The target is acyl-CoA thioesterase.

Target sequence: MTAEAPTAPALSHGRLVPVTVHFDDLDALGLLHNARYPVMVERAWTELWAGHGVRFEGDWEAAGDACNAVRELTIGYEAPVTRPGAYAVHLWLDRLGTTGLTYGFRFCSADGATTYARGTRVLVRLDARTLRPAPWSEAFRTAGRALLRPAD

Starting minibinder sequence: DKVKIRIYADRPIEVEVDMNNIYEFYQSFSNGLTIEVYRRGDYYYVFVSYRGKTKRYKLPPDSEVDVVFS

Predicted complex (target, then binder):
């Protein structure tokens, strides 16, 4: 039966990043632990930006835009994940400032059609030596503008 | 069905949670504040934690609560 890709709505903004829920991510009741969702979202965000050359490789002074901290996490759980397998994280930017950004996320089915959880993360870019806010690089800002959600 | 939570810790923080489409809400801040809201039956259970102290509330829908940490 169904060898065809599922029919999914086209994304109006952002990107889908594939993620996998493994059997051992599920608890004794067969549910993905709520604490796993933010971890999987962060991993998806990191993977997206690794594709743009933003990666921590063991040296914070060389980390550039990968040197950032989370100021806020907000997440609402809409439906439980009950099976291992292929899923996705839908990522976009809501705001891109000089030293901060807010990104939105939606933990969803692999085709993006079913939403399990959604929310936002607020990040602050940091200077690795001082730990004070520092500007995102222009390369980061250029890539980030392509991820901004349209106002309408 | 909304719950408004006004927290007085290192600064005032106000959160309004719309529980119509979610069964659980979680929010965390870098100052160490966390907010959890669970829906069980006709009530919302609100847990607000700050610097190792947790305050717990059982609230009907459309409630407000002030949470004070000393």
């Amino acid at each position: 039966m169904t060898a065809e890709a599922p029919t999914a709505p086209a994304l109006s903004h952002g990107r889908l990043v594939p993620v996998t829920v493994h059997f051992d991510d599920l608890d004794a009741l067969g549910l993905l632990h709520n604490a796993r969702y933010p971890v999987m979202v962060e991993r998806a965000w990191t993977e997206l930006w690794a594709g743009h050359g933003v990666r921590f490789e063991g040296d914070w002074e060389a980390a550039g835009d990968a040197c950032n901290a989370v100021r806020e996490l907000t997440i609402g759980y809409e439906a439980p994940v009950t099976r291992p397998g292929a899923y996705a994280v839908h990522l976009w930017l809501d705001r891109l400032g000089t030293t901060g950004l807010t990104y939105g996320f939606r933990f969803c089915s692999a085709d993006g059609a079913t939403t399990y959880a959604r929310g936002t993360r607020v990040l602050v870019r940091l200077d690795a030596r001082t730990l004070r806010p520092a500007p995102w690089s222009e390369a980061f800002r250029t890539a980030g503008r392509a991820l901004l959600r349209p106002a309408d | 069905d909304k719950v408004k939570i006004r927290i007085y810790a290192d600064r005032p923080i106000e959160v309004e949670v719309d529980m119509n489409n979610i069964y659980e809400f979680y929010q965390s801040f870098s100052n160490g504040l966390t907010i959890e809201v669970y829906r069980r039956g006709d009530y919302y259970y609100v847990f607000v934690s700050y610097r190792g102290k947790t305050k717990r509330y059982k609230l009907p829908p459309d409630s407000e609560v002030d949470v004070v940490f000393s």

Every structure and binding outcome described here is a computational prediction, not a measurement.

The binder's F29 rests against the target's E72. With F29A, would the binder be predicted to hold on more firmly than the starting design, which serves as the reference?

No, far less firmly. The mutant has no reliable docked position, so its contacts cannot be read. Alanine probably leaves too little side chain to cover E72.

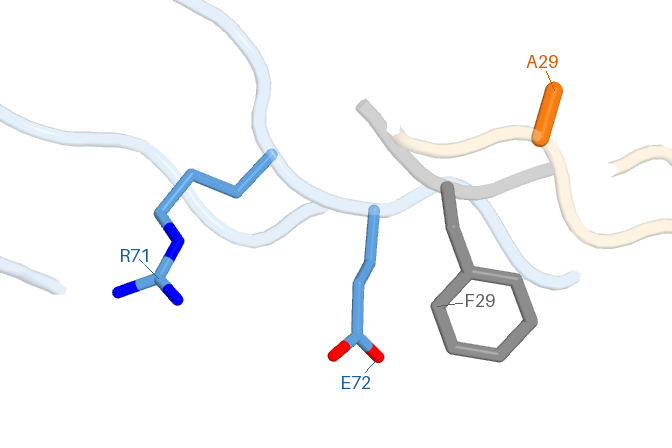
F29A laid onto the reference pose near R71 and E72, with the old side chain in gray, the new one in orange and target residues in blue. These views use one predicted model apiece and draw its polar contacts as dashes; the text follows the consensus of the predictions, so the two can differ.

The binder's Y23 forms a backbone hydrogen bond with the target's Y77 and packs against Y77, E78 and A79. Which is predicted to bind more tightly, the Y23N mutant or the reference?

The reference, by a wide margin. N23 keeps the backbone bond but loses the packing, suggesting that this site needs a broad side chain. The binder's R11 also comes close to the target's R71, a potentially repulsive pairing of positive charges.

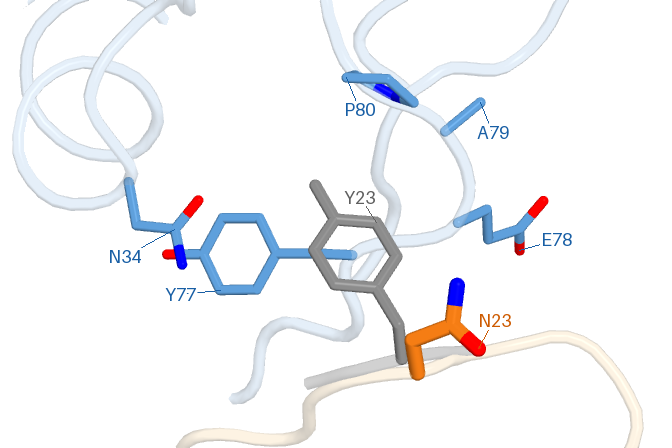
Y23N with target residues N34 and Y77 to P80.

The binder's Q27 hydrogen-bonds to the target's T74 and lies against it. Does Q27F favor or disfavor predicted binding?

It strongly disfavors it, and no dependable pose emerges. Phenylalanine cannot replace the side-chain hydrogen bond, and its rigid ring may suit this polar spot poorly.

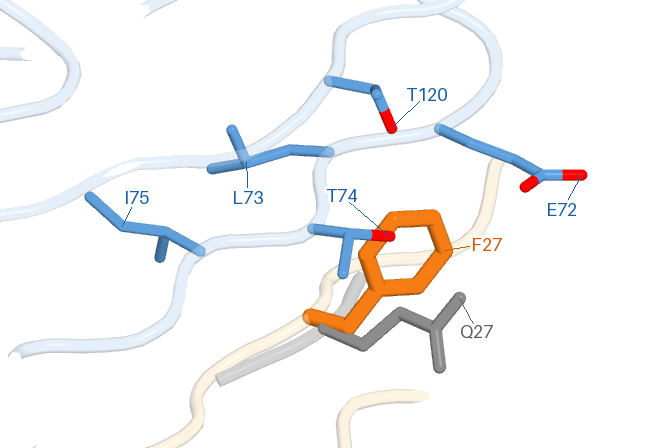
Q27F laid onto the reference pose near target residues E72 to I75 and T120.

F29H puts a different ring in place of the binder's phenylalanine against the target's E72. Is predicted binding up, down or flat?

Sharply down, with no trustworthy placement on the target. A ring alone is evidently not enough: histidine may be too small or too polar to pack as phenylalanine does.

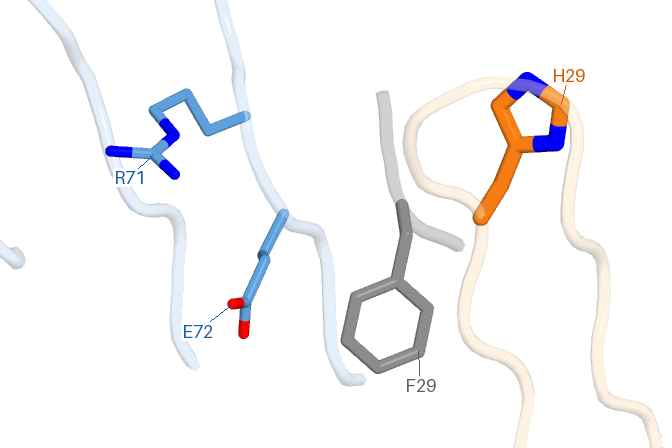
F29H laid onto the reference pose beside the target's R71 and E72.

The binder's E24 hydrogen-bonds to the target's N34, and meets Y77 through both packing and a backbone hydrogen bond. Can you tell whether E24A improves or worsens predicted binding?

It improves it, and this mutant becomes the reference. A24 gives up the N34 bond but keeps both interactions with Y77, while the binder's Y23 now reaches the target's P80 as well. Holding a charged glutamate in the interface may cost more than its hydrogen bond repays.

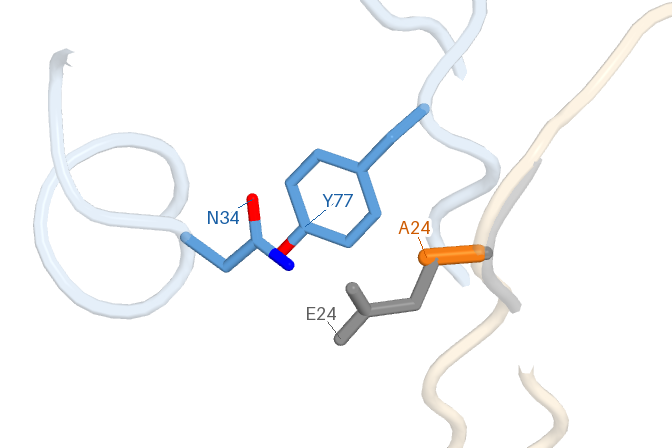
E24A with the target's N34 and Y77.

What would you expect from F29Y, which adds a hydroxyl to the binder ring lying on the target's E72?

Expect roughly unchanged binding, so the reference stays. Y29 still packs against E72, although the binder's Y23 loses touch with the target's P80. Given the alanine and histidine results, position 29 seems to need a six-membered aromatic ring, with the hydroxyl optional.

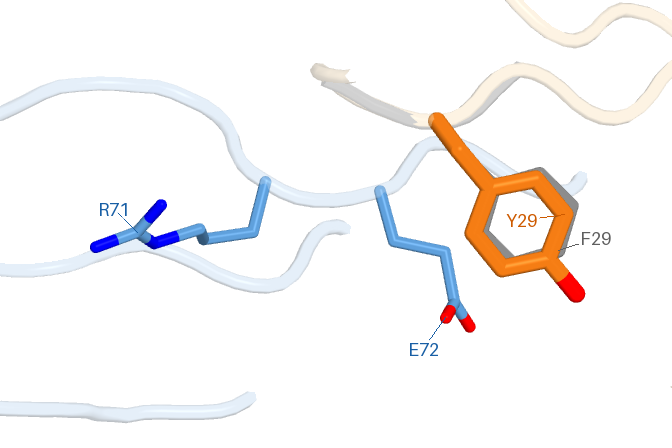
F29Y beside the target's R71 and E72.

The binder's I22 lies against the target's G76, Y77 and E78. A24, S28 and S30 make backbone hydrogen bonds to the target's Y77, L73 and R71, respectively, with A24 and S30 also packing on their partners. Would I22H+A24E+S28V+S30Y give a firmer predicted hold?

No, a much weaker one, without a credible pose. A24E undoes a helpful mutation, but the starting design docks with that glutamate, so the other changes probably contribute. Their shares cannot be separated.

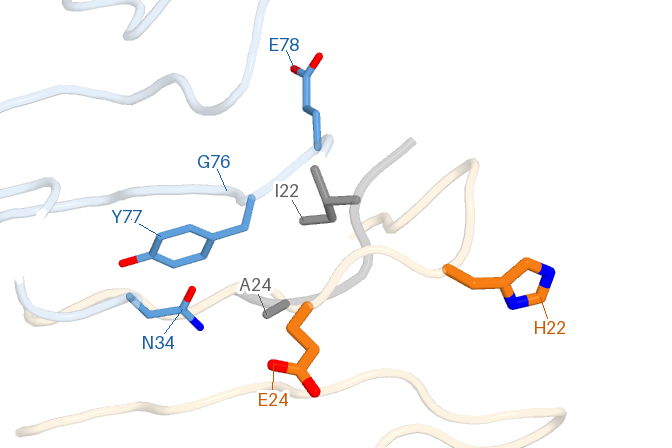
A24E and I22H laid onto the reference pose near the target's N34 and G76 to E78.

In the reference, the binder's Q27 hydrogen-bonds to the target's E72 and T74 and packs against T74. F29 lies on E72, while the binder's D1 and Y50 make no lasting target contact. Which is predicted to bind more tightly, D1G+Q27K+F29Y+Y50F or the reference?

The mutant, which becomes the reference with all four mutations. K27 forms a salt bridge with E72 while keeping the hydrogen bond and packing with T74. Y29 stays against E72, and G1 and F50 remain out of contact. The new charge pair is a plausible explanation, especially as F29Y alone looks neutral, but no mutant isolates Q27K.

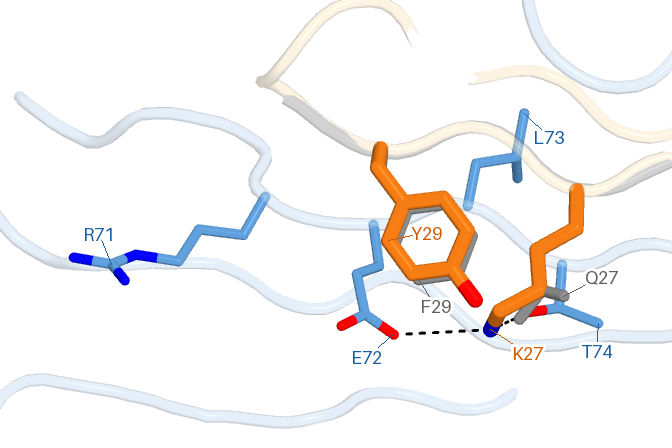
Q27K and F29Y with target residues R71 to T74.

The binder's F25 rests on the target's T74. Nearby, I22 covers the target's G76 to E78, A24 pairs with Y77 and S30 with R71. Does I22H+A24S+F25D+S30T favor or disfavor predicted binding?

It heavily disfavors it, leaving no reliable bound arrangement. Three nonpolar side chains become polar or charged, which may strip away useful packing. I22H appears in both combinations that lose their pose, but it is never tested alone.

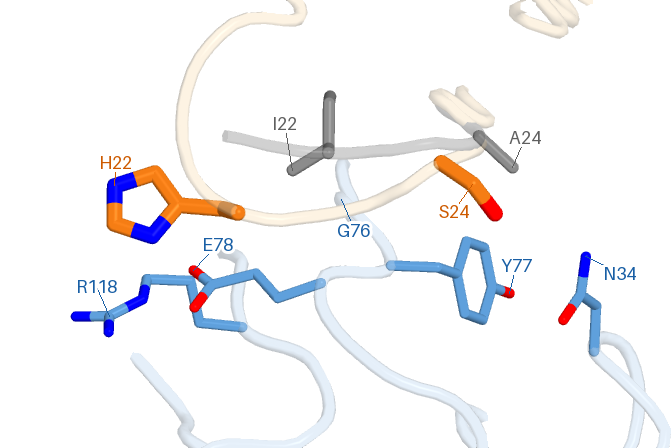
A24S and I22H laid onto the reference pose near the target's N34, G76 to E78 and R118.

The binder's K53 sits on another strand and has no steady contact with the target. Is predicted binding up, down or flat after K53V?

Flat, and the mutation is not kept. V53 makes no steady contact either, which probably explains why losing the charge matters so little.

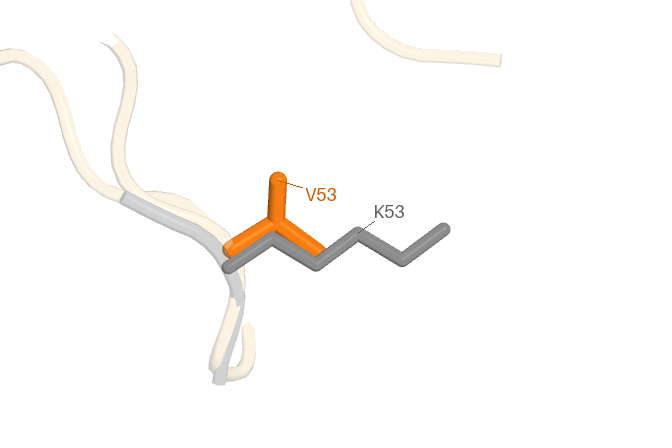
K53V, with no target residue near enough to be drawn.

The binder's I22 packs against the target's G76 to E78, Y23 against Y77 to P80, and A24 against Y77. The binder's Y38 only grazes the target's N34. Can you tell whether I22T+Y23F+A24Y+Y38A improves or worsens predicted binding?

It worsens it. T22 touches only G76, F23 no longer reaches P80, and A38 has no steady contact. Y24 adds bulk without gaining a partner beyond Y77. Both backbone bonds to Y77 survive, so thinner packing is a likely cause, though no single mutation can be blamed.

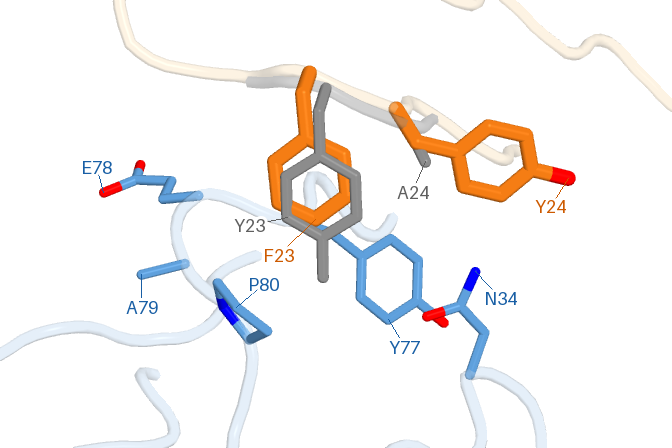
Y23F and A24Y with target residues N34 and Y77 to P80.

The binder's K27 forms a salt bridge with the target's E72, and both hydrogen-bonds to and packs against T74. What would you expect from K27G?

Expect weaker binding. G27 merely brushes the target's L73 and T74, and a new contact between the binder's Y29 and T74 does not make up the loss. This supports a role for lysine's polar interactions, although glycine may also loosen the strand.

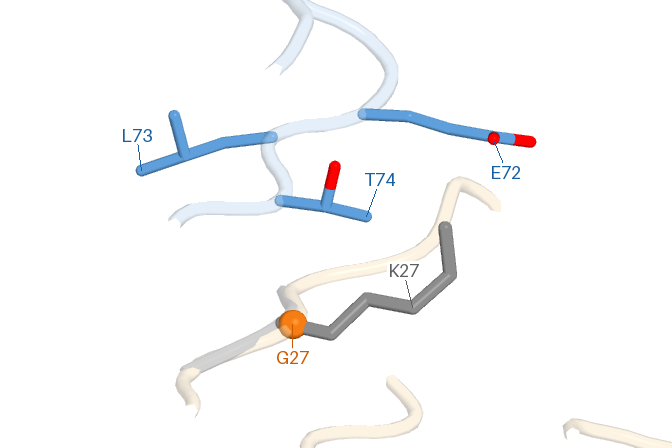
K27G with the target's E72, L73 and T74.

The binder's S28 meets the target's L73 through a backbone hydrogen bond. With S28F, would the binder be predicted to hold on more firmly?

No, much less firmly. F28 keeps the backbone bond but gains no packing, while the binder's K27 loses its hydrogen bond to the target's T74 and now lies against E72. The bulky ring may disturb the local fit, though these modest shifts do not fully explain so large a drop.

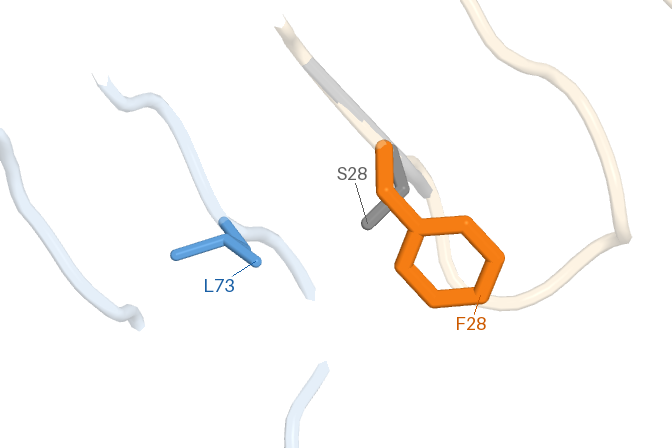
S28F beside the target's L73.

The binder's F25 packs against the target's T74. Which is predicted to bind more tightly, the F25Y mutant or the reference?

Neither; they look equivalent, and F25 stays. Y25 rests on T74 in the same way, so the ring appears to supply the contact and the hydroxyl adds little.

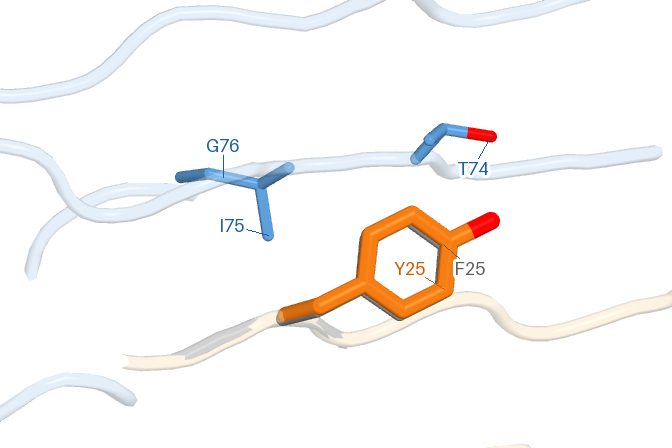
F25Y with the target's T74, I75 and G76.

The binder's N21 skims the target's E78, and Y23 spans Y77 to P80. The binder's Y26 packs against the target's L73 and I75 and forms a backbone bond with I75, while S28 forms one with L73. Does N21Y+Y23F+Y26F+S28K favor or disfavor predicted binding?

It greatly disfavors it. All four positions keep their contacts, which therefore do not explain the result. S28K is one suspect, since a large side chain there also fares badly in S28F, but this combination cannot settle the matter.

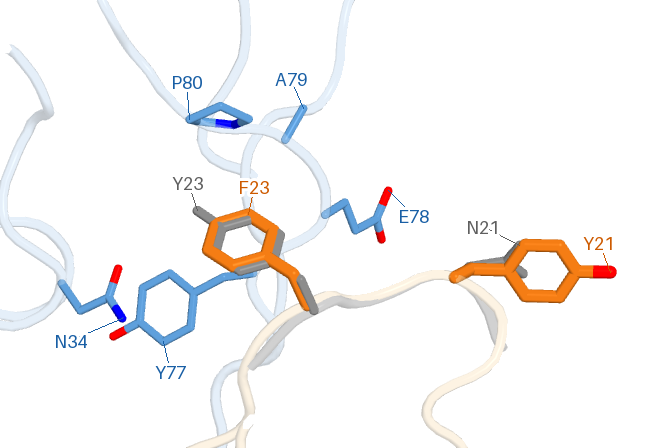
Y23F and N21Y with target residues N34 and Y77 to P80.

Y26M replaces the binder ring that lies against the target's L73 and I75 with a flexible chain. Is predicted binding up, down or flat?

Flat, so the reference is unchanged. M26 keeps the packing on both residues and the backbone bond to I75, although the binder's K27 loses its hydrogen bond to the target's T74. This nonpolar patch seems to accept a hydrophobic side chain with or without a ring.

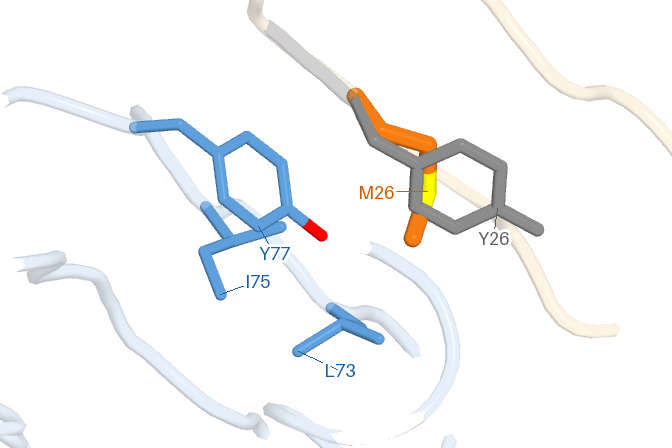
Y26M with the target's L73, I75 and Y77.

The binder's Y23 covers the target's Y77, E78, A79 and P80 and forms a backbone bond with Y77. Can you tell whether Y23L improves or worsens predicted binding?

It worsens it. L23 keeps the backbone bond but packs only against E78. As with asparagine, the smaller side chain seems unable to span the surface that tyrosine covers, so hydrophobicity alone is not enough.

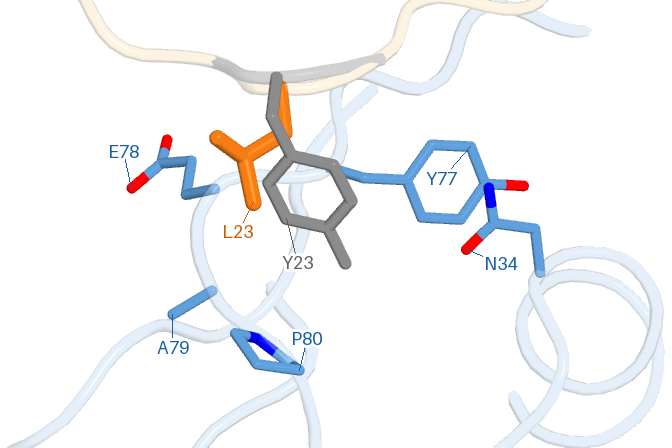
Y23L with target residues N34 and Y77 to P80.

The best design overall carries D1G+E24A+Q27K+F29Y+Y50F. It has a confidently modeled interface and is predicted to bind far better than the starting design.

Its sequence: GKVKIRIYADRPIEVEVDMNNIYAFYKSYSNGLTIEVYRRGDYYYVFVSFRGKTKRYKLPPDSEVDVVFS

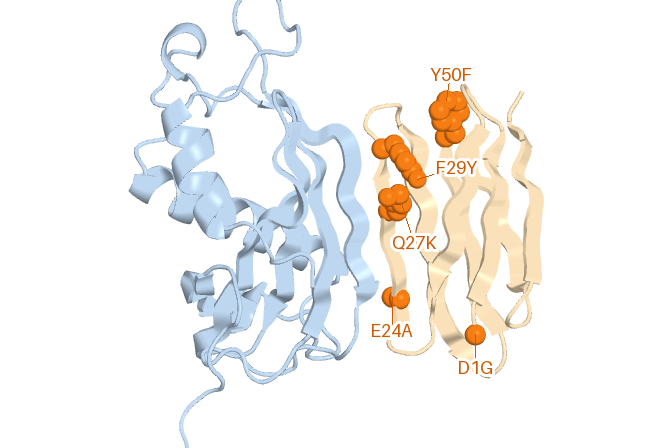
The whole final complex, with the target in pale blue, the binder in pale orange and side chains that differ from the start as orange spheres.

The predictions favor a binder whose residues 22 to 30 run along the target's R71 to P80, pairing strand to strand through backbone hydrogen bonds to R71, L73, I75 and Y77. Side chains then tune the fit. Binder position 23 prefers a broad ring such as tyrosine across the target's Y77 to P80, and position 24 does better with alanine than glutamate. Position 27 suits a long polar side chain, with lysine reaching both E72 and T74 on the target. Positions 25 and 29 accept phenylalanine or tyrosine against T74 and E72, respectively, and position 26 takes tyrosine or methionine against L73 and I75. Isoleucine at 22 and serine at 30 are the cautious choices, since their replacements appear only in combinations that fare worse.

The predictions argue against asparagine or leucine at binder position 23, phenylalanine or glycine at 27, a bulky residue at 28, and alanine or histidine at 29.